Researcher: The starting design is a 65-residue minibinder against an Actinoplanes protein that contains an alpha-L-arabinofuranosidase B arabinose-binding domain.

Target: MGTLGMAAVSFLALRGGDPTAEPEFLTGTVPPAPPPAQTVIIEPTASSSPAYSFSPFGNAPTSRVRHRSKPITTSPTPRRSPAVTLTVGSTVALTVADRPGYRVRHRDFLGRVDPIGPSRDDPGRPDSSFTARTGIANSGCVSLESVNYPGYFLRHQNFEIKLQQRDRSDLFAQDATFCPIVIRSGAALTLRSINYPDLFVAEAGDRLFLREDGALALVPRAV

Starting design: QLSMSFDEFHERVKPEMSPAEQRAFRRAMLAAMRGDPNPAENAGGSKSLEQLEEIYRAAKRAAAQ

This is the structural model for those sequences.
Amino acid sequence: MGTLGMAAVSFLALRGGDPTAEPEFLTGTVPPAPPPAQTVIIEPTASSSPAYSFSPFGNAPTSRVRHRSKPITTSPTPRRSPAVTLTVGSTVALTVADRPGYRVRHRDFLGRVDPIGPSRDDPGRPDSSFTARTGIANSGCVSLESVNYPGYFLRHQNFEIKLQQRDRSDLFAQDATFCPIVIRSGAALTLRSINYPDLFVAEAGDRLFLREDGALALVPRAV
Amino acid sequence: QLSMSFDEFHERVKPEMSPAEQRAFRRAMLAAMRGDPNPAENAGGSKSLEQLEEIYRAAKRAAAQ
């Protein structure tokens, strides 16, 4: 039966022109992307995160005089912890700032917040691991790829956060690109939608949505 | 009737909208789909194309005022 072997596989591989995923079955449809994104102007909040070794070593002996010009190293008295970041290439758990043990995860291909226990056998642990990738639609933002579902990303659709396989559409690229915004003086971050820049990832019940208010405060932790 | 995601519809009509109209449309759809943050209320079900078009026209009228 020549049908199955190949056609099925091949044509799946060819759907999207990319042999990796078959995007359009799920979301991409219809209108050809019009011209380039002529989106609204998002005001990318360029709150630069201060890297580290930006200054030479200050040898700030705790306490004395006016040595606190900039956050620096050695034995200084750090005025504050370094700001949380979501570094491209890192694999993280997105923990909820006000509720230790709660993490963003997928379950049934939906974005959720669940308590994740310490047991290595908790199925929520693999479901809550994401690799931060360069934002598919904008290199100043990120896209979050599931570790246990390679090629699947968190994206919004109908104002809900879902886990879906990447496709080649500009719509998917935009829907799966989120811009971290540092809040609470660096202690947490929120995720703003790049293409709906007035909306942020927020929690309702155990599900995740885009909302104008109530943005979920997250603390990424390496895993 | 036929349905599509808000995201797909938004992209289809986006070239006809100013940024203010786009925000008004997103708000109108959020209001139509929004559940209370309470878990029992599910935000956002799919809408038929007819419903999407109706909300779109209402949002455009509102933004024009």
């Amino acid at each position: 039966m020549g049908t199955l072997g190949m056609a099925a596989v091949s044509f799946l591989a060819l759907r999207g022109g990319d042999p990796t995923a078959e995007p359009e079955f799920l979301t991409g449809t219809v209108p050809p992307a019009p011209p380039p994104a002529q989106t609204v102007i998002i005001e990318p909040t360029a709150s630069s995160s201060p890297a580290y070794s930006f200054s030479p070593f200050g040898n700030a002996p705790t306490s004395r005089v006016r040595h606190r010009s900039k956050p620096i190293t050695t034995s200084p008295t750090p005025r504050r912890s370094p700001a949380v970041t979501l570094t491209v290439g890192s694999t993280v758990a997105l923990t909820v700032a006000d509720r230790p043990g709660y993490r963003v995860r997928h379950r049934d291909f939906l974005g959720r917040v669940d308590p994740i226990g310490p047991s290595r056998d908790d199925p929520g642990r693999p479901d809550s691991s994401f690799t931060a990738r360069t934002g598919i639609a904008n290199s100043g933002c990120v896209s979050l790829e599931s570790v246990n579902y390679p090629g699947y990303f968190l994206r919004h659709q109908n104002f809900e956060i879902k886990l879906q396989q990447r496709d080649r559409s500009d719509l998917f690229a935009q829907d799966a690109t989120f811009c971290p915004i540092v809040i609470r003086s660096g202690a947490a971050l929120t995720l703003r939608s790049i293409n709906y820049p007035d909306l942020f990832v927020a929690e309702a019940g155990d599900r995740l949505f885009l909302r104008e208010d109530g943005a979920l405060a997250l603390v990424p932790r390496a895993v | 009737q036929l349905s599509m995601s808000f995201d797909e519809f938004h992209e289809r009509v986006k070239p006809e909208m100013s940024p203010a109209e786009q925000r008004a449309f997103r708000r109108a759809m959020l209001a139509a789909m929004r559940g209370d943050p309470n878990p029992a209320e599910n935000a956002g079900g799919s809408k038929s194309l007819e419903q999407l078009e109706e909300i779109y026209r209402a949002a455009k009228r509102a933004a024009a005022q």

How does it sit?

Modeller: All structures and effects on binding here are computer predictions, not laboratory measurements. The binder's first helix rests Phe6 against the target's Phe159 and Tyr196, while Asp7 hydrogen-bonds to the target's His156 and Asn158 backbone. From its second helix, Met29, Leu30 and Met33 gather around Phe159, and Arg26 and Arg27 form salt bridges with the target's Asp198 and Glu212, respectively.

Researcher: The first trial edits the binder with Met29Ile and Ala43Trp. What happens?

Modeller: It is expected to be a far weaker binder. Met29 lay against the target's Phe159, and Ala43, in the third helix, grazed its Glu160 and Phe209. The variant has no reliable pose. Branched isoleucine or bulky tryptophan might fit poorly, but their effects cannot be separated.

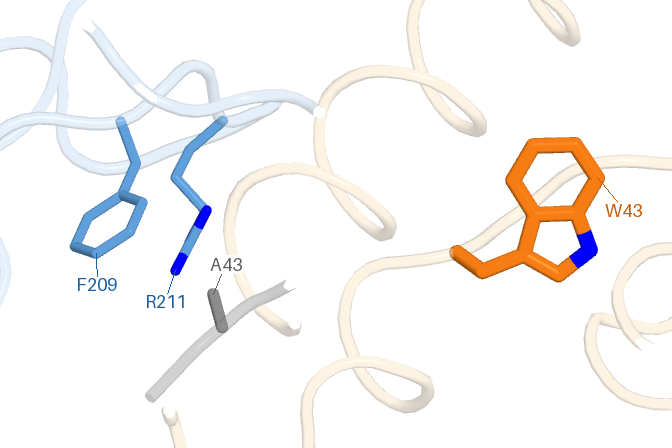
Ala43Trp near the target's Phe209 and Arg211, with the old side chain gray, the new one orange and target residues blue. The close-ups each come from a single predicted structure, whose polar contacts are dashed; the text goes by what most predictions agree on, which may be fewer bonds.

Researcher: And Ser46Asn, in a binder loop?

Modeller: That is expected to be a stronger binder, and it becomes the running best. Serine and asparagine both just brush the target's Asn158, though the pose shifts. An amide offers more hydrogen-bonding options, but these contacts do not explain the gain.

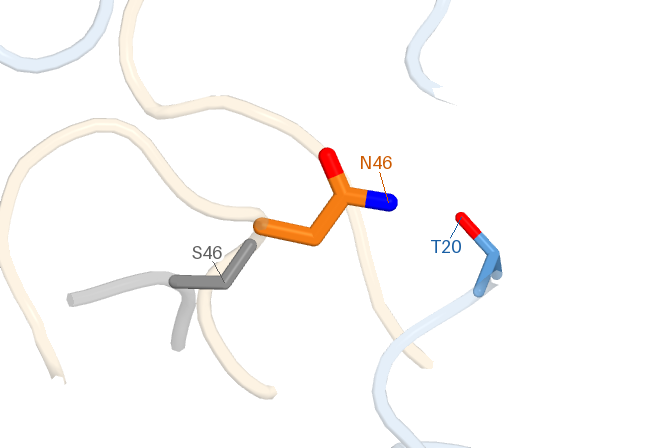
Ser46Asn, shown with the target's Thr20.

Researcher: What does Asp7Glu do in the first helix?

Modeller: A much weaker binder is expected. Glutamate keeps the hydrogen bonds to the target's His156 and Asn158 backbone and adds one to the Phe159 backbone, but leaves Leu171 and Asp175. As the pose shifts, the binder's His10 gains a hydrogen bond to Tyr196, while Arg26 loses its contact there and Arg27 its bridge to Glu212. The extra methylene may push the binder out of register.

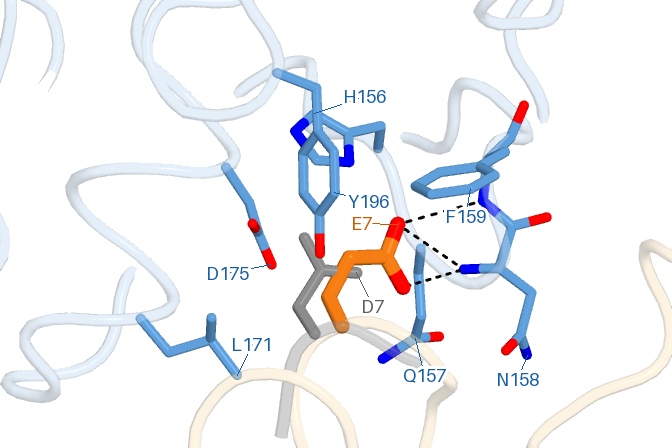
Asp7Glu among the target's His156, Gln157, Asn158 and Phe159.

Researcher: How about Lys47Phe?

Modeller: We expect a far weaker binder. This loop lysine had no lasting contact with the target, so the contacts do not explain why the variant lacks a dependable pose. Replacing a charge with a greasy ring might alter the loop.

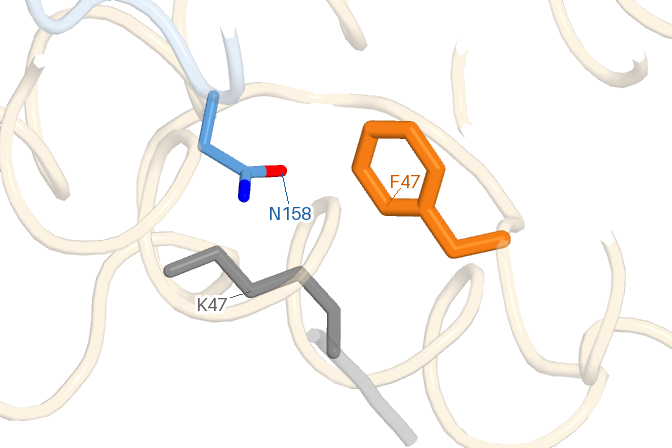
Lys47Phe near the target's Asn158.

Researcher: What comes of Met33Gln with Glu41Arg?

Modeller: The pair is expected to make a much weaker binder. Glutamine still lies against the target's Phe159, as methionine did, and position 41, in the third helix, makes no persistent contact with either charge. The binder adopts a different pose, which these local contacts do not account for.

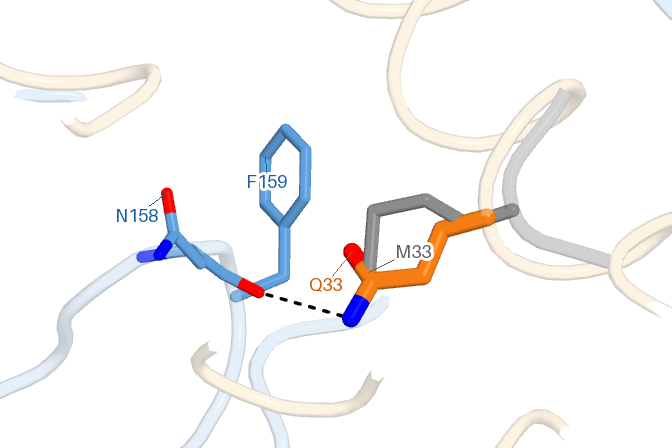
Met33Gln beside the target's Asn158 and Phe159.

Researcher: And Glu8Arg, in the first helix?

Modeller: It is expected to be a far weaker binder. Glu8 only skimmed the target's Leu171, yet with arginine no convincing pose emerges. The charge reversal may matter, but so light a contact says little about why.

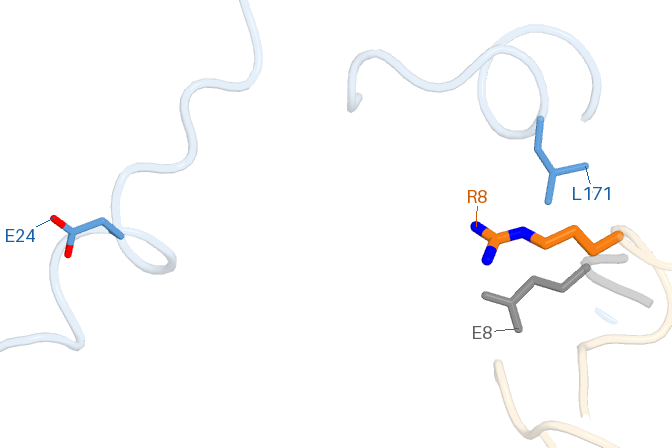
Glu8Arg with the target's Glu24 and Leu171.

Researcher: How does Arg26Lys fare?

Modeller: Here the expectation is a much weaker binder. Arg26 lay against the target's Phe159 and Tyr196 while pairing with Asp198, and lysine leaves the pose uncertain. Charge alone seems insufficient: arginine's flat guanidinium can rest on aromatic rings and engage a carboxylate at once, which lysine does less well.

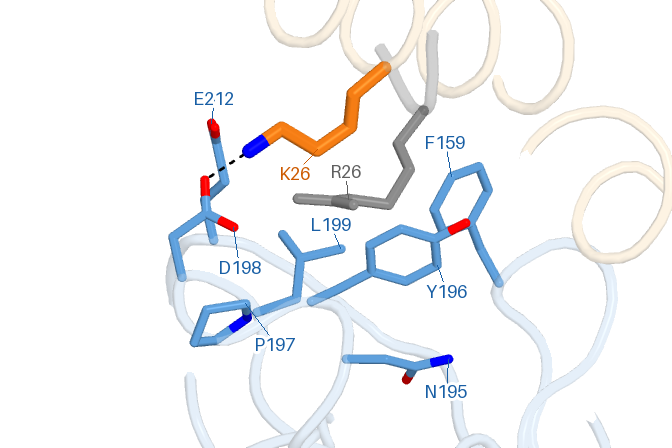
Arg26Lys near the target's Phe159, Tyr196 and Asp198.

Researcher: What about Ala28Leu with Met33Gln, both in the second helix?

Modeller: This is expected to be a stronger binder, and both edits join Asn46 in the running best. Neither residue at 28 has a regular target contact. In a shifted pose, position 33 trades methionine's packing on the target's Phe159 for light touches on Asn158, Phe159 and Phe209. An amide could suit that partly polar patch, but Gln33 also appeared in a weaker pair, so neither edit can take the credit alone.

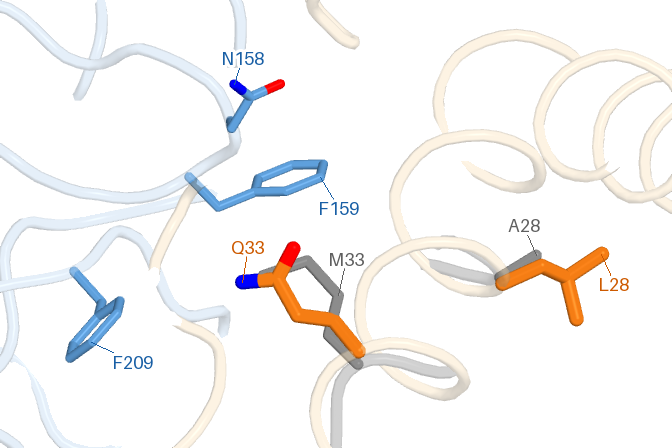
Ala28Leu and Met33Gln, with the target's Asn158, Phe159 and Phe209.

Researcher: And Gln1Met with Glu41Arg?

Modeller: A stronger binder is expected, so this is now the running best. Neither the N-terminal residue nor position 41 holds a target contact, before or after. The pose shifts, with the binder's Arg27 gaining a salt bridge to Asp198 and Leu30 leaving Leu199, so the benefit may be indirect. Gln33 and Arg41, predicted to do badly together earlier, now coexist, suggesting that their surroundings matter.

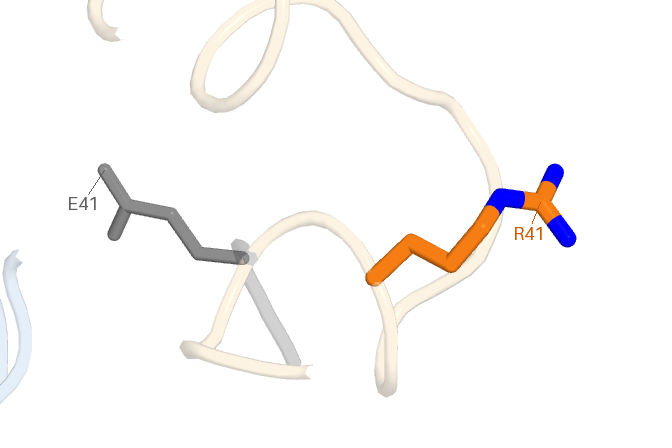
Glu41Arg, with no target residue close enough to be drawn.

Researcher: What follows from Leu2Met and Phe6Met?

Modeller: We expect a much weaker binder. Position 2 has no stable target contact either way. Met6 keeps the backbone hydrogen bond to the target's Asn158 and the contact with Phe159, but gives up Tyr196. The shifted pose brings new contacts, including a bridge from Arg26 to Glu212, while losing Arg27's bridge to Asp198 and Gln33's hydrogen bond to the Asn158 backbone. A ring may span the two target aromatics better, though the edit at 6 is not isolated.

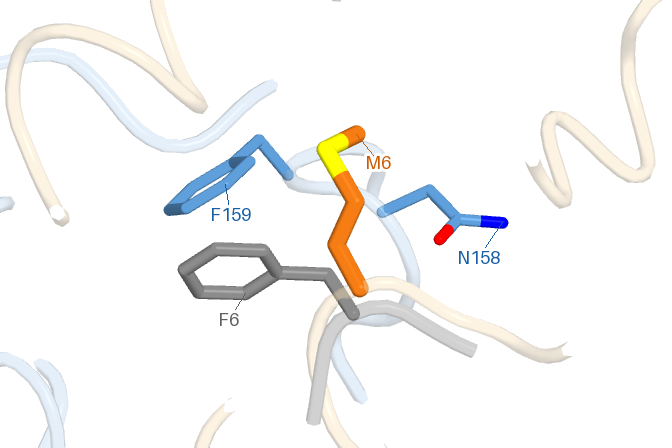
Phe6Met beside the target's Asn158 and Phe159.

Researcher: How do Asp7Ser and Asn42Leu turn out?

Modeller: They are expected to give a far weaker binder. Asp7 hydrogen-bonded to the target's His156 and Asn158 backbone, while Asn42, in the third helix, hardly met Phe209. No trustworthy pose remains. Serine may be too short where glutamate seemed too long, although Leu42 could contribute.

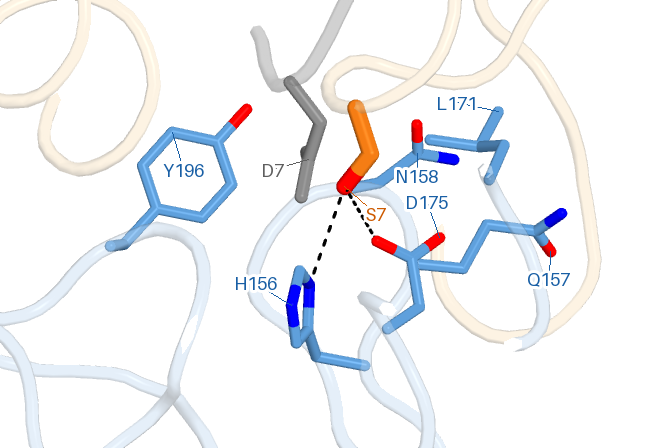
Asp7Ser near the target's His156, Gln157 and Asn158.

Researcher: And Arg26Lys together with Gly45Leu?

Modeller: That is expected to be a much weaker binder. Arg26 engaged the target's Tyr196 and Asp198, and the backbone of the binder's loop residue Gly45 hydrogen-bonded to Asn158. The variant cannot be placed reliably. Leucine might restrict the loop, but Lys26 was already damaging alone in an earlier prediction.

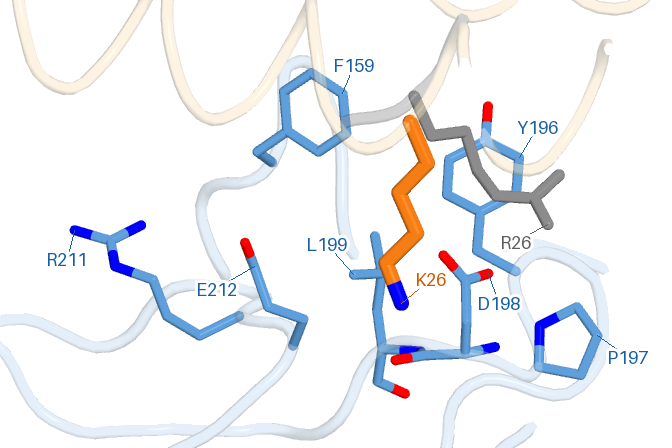
Arg26Lys with the target's Tyr196, Asp198 and Glu212.

Researcher: What about Arg26Lys with Arg27Asn?

Modeller: Again, a far weaker binder is expected. Both arginines paired with the target's Asp198, and Arg27 also touched Glu212. Without them there is no clear pose. Short, neutral asparagine cannot form a salt bridge, though Lys26 could explain the result by itself.

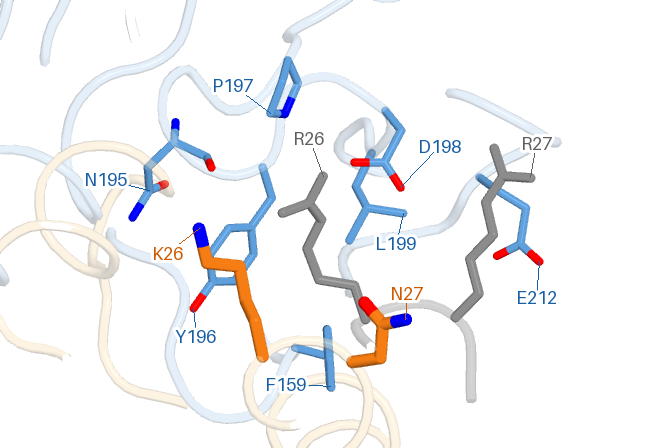
Arg26Lys and Arg27Asn near the target's Tyr196, Asp198 and Glu212.

Researcher: And Leu2Gln with Ala43Lys?

Modeller: This is expected to be a weaker binder, by a smaller margin. Position 2 still makes no lasting contact. Ala43 brushed the target's Glu160, Arg207 and Phe209, whereas lysine brushes only Glu160. The pose shifts: the binder's Glu8, Arg26 and Leu30 gain packing, but Arg27 loses its bridge to Asp198. Position 43 may prefer a small residue, although both tryptophan and lysine came with another edit.

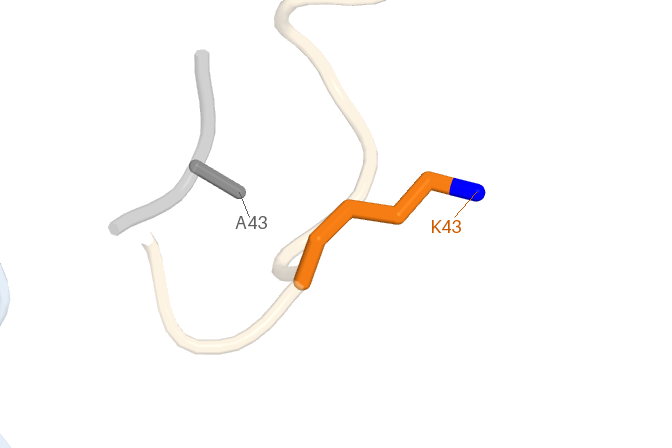
Ala43Lys, with no target residue near enough to appear.

Researcher: What do Glu11Gly and Arg27Lys do?

Modeller: The expected result is a much weaker binder. Glu11 leaned on the target's Leu171, and Arg27 engaged Asp198 and Glu212. The variant has no settled pose. Glycine removes a side chain and may loosen the first helix, while lysine offers fewer hydrogen bonds than arginine; either could be responsible.

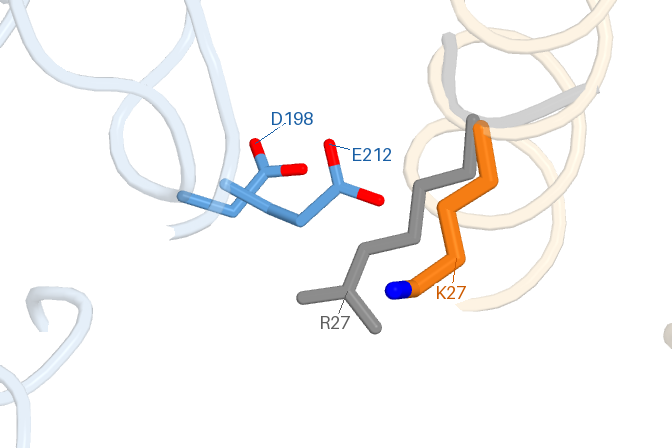
Arg27Lys near the target's Asp198 and Glu212.

Researcher: Which design is best overall?

Modeller: The one carrying Gln1Met, Ala28Leu, Met33Gln, Glu41Arg and Ser46Asn. It is expected to be a far stronger binder than the start, and its predicted interface is confident.

Final design: MLSMSFDEFHERVKPEMSPAEQRAFRRLMLAAQRGDPNPARNAGGNKSLEQLEEIYRAAKRAAAQ

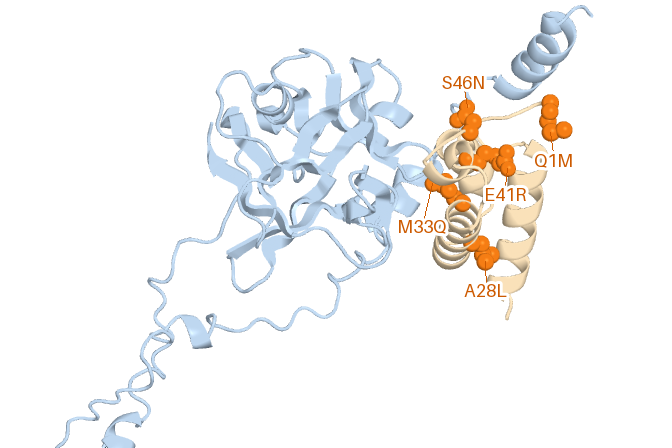
The final complex, with the target pale blue, the binder pale orange and side chains that differ from the start as orange spheres.

Researcher: So what does this target want from a binder?

Modeller: The predictions favor nonpolar cover for its Phe159 and Tyr196: an aromatic ring at binder position 6 meets both, with Met29 and Leu30 against Phe159. They favor aspartate at 7, facing the target's His156 and Asn158 backbone, and arginine at 26, probably also 27, toward its Asp198. In the final model, the target's Asn158 also takes hydrogen bonds from the amides of Gln33 and Asn46 and the backbones of Phe6, Gly44 and Gly45.

They disfavor glutamate at 7, arginine at 8, lysine at 26 and phenylalanine at 47. Less certainly, since those edits came in pairs, they argue against methionine at 6, serine at 7 and large side chains at 43.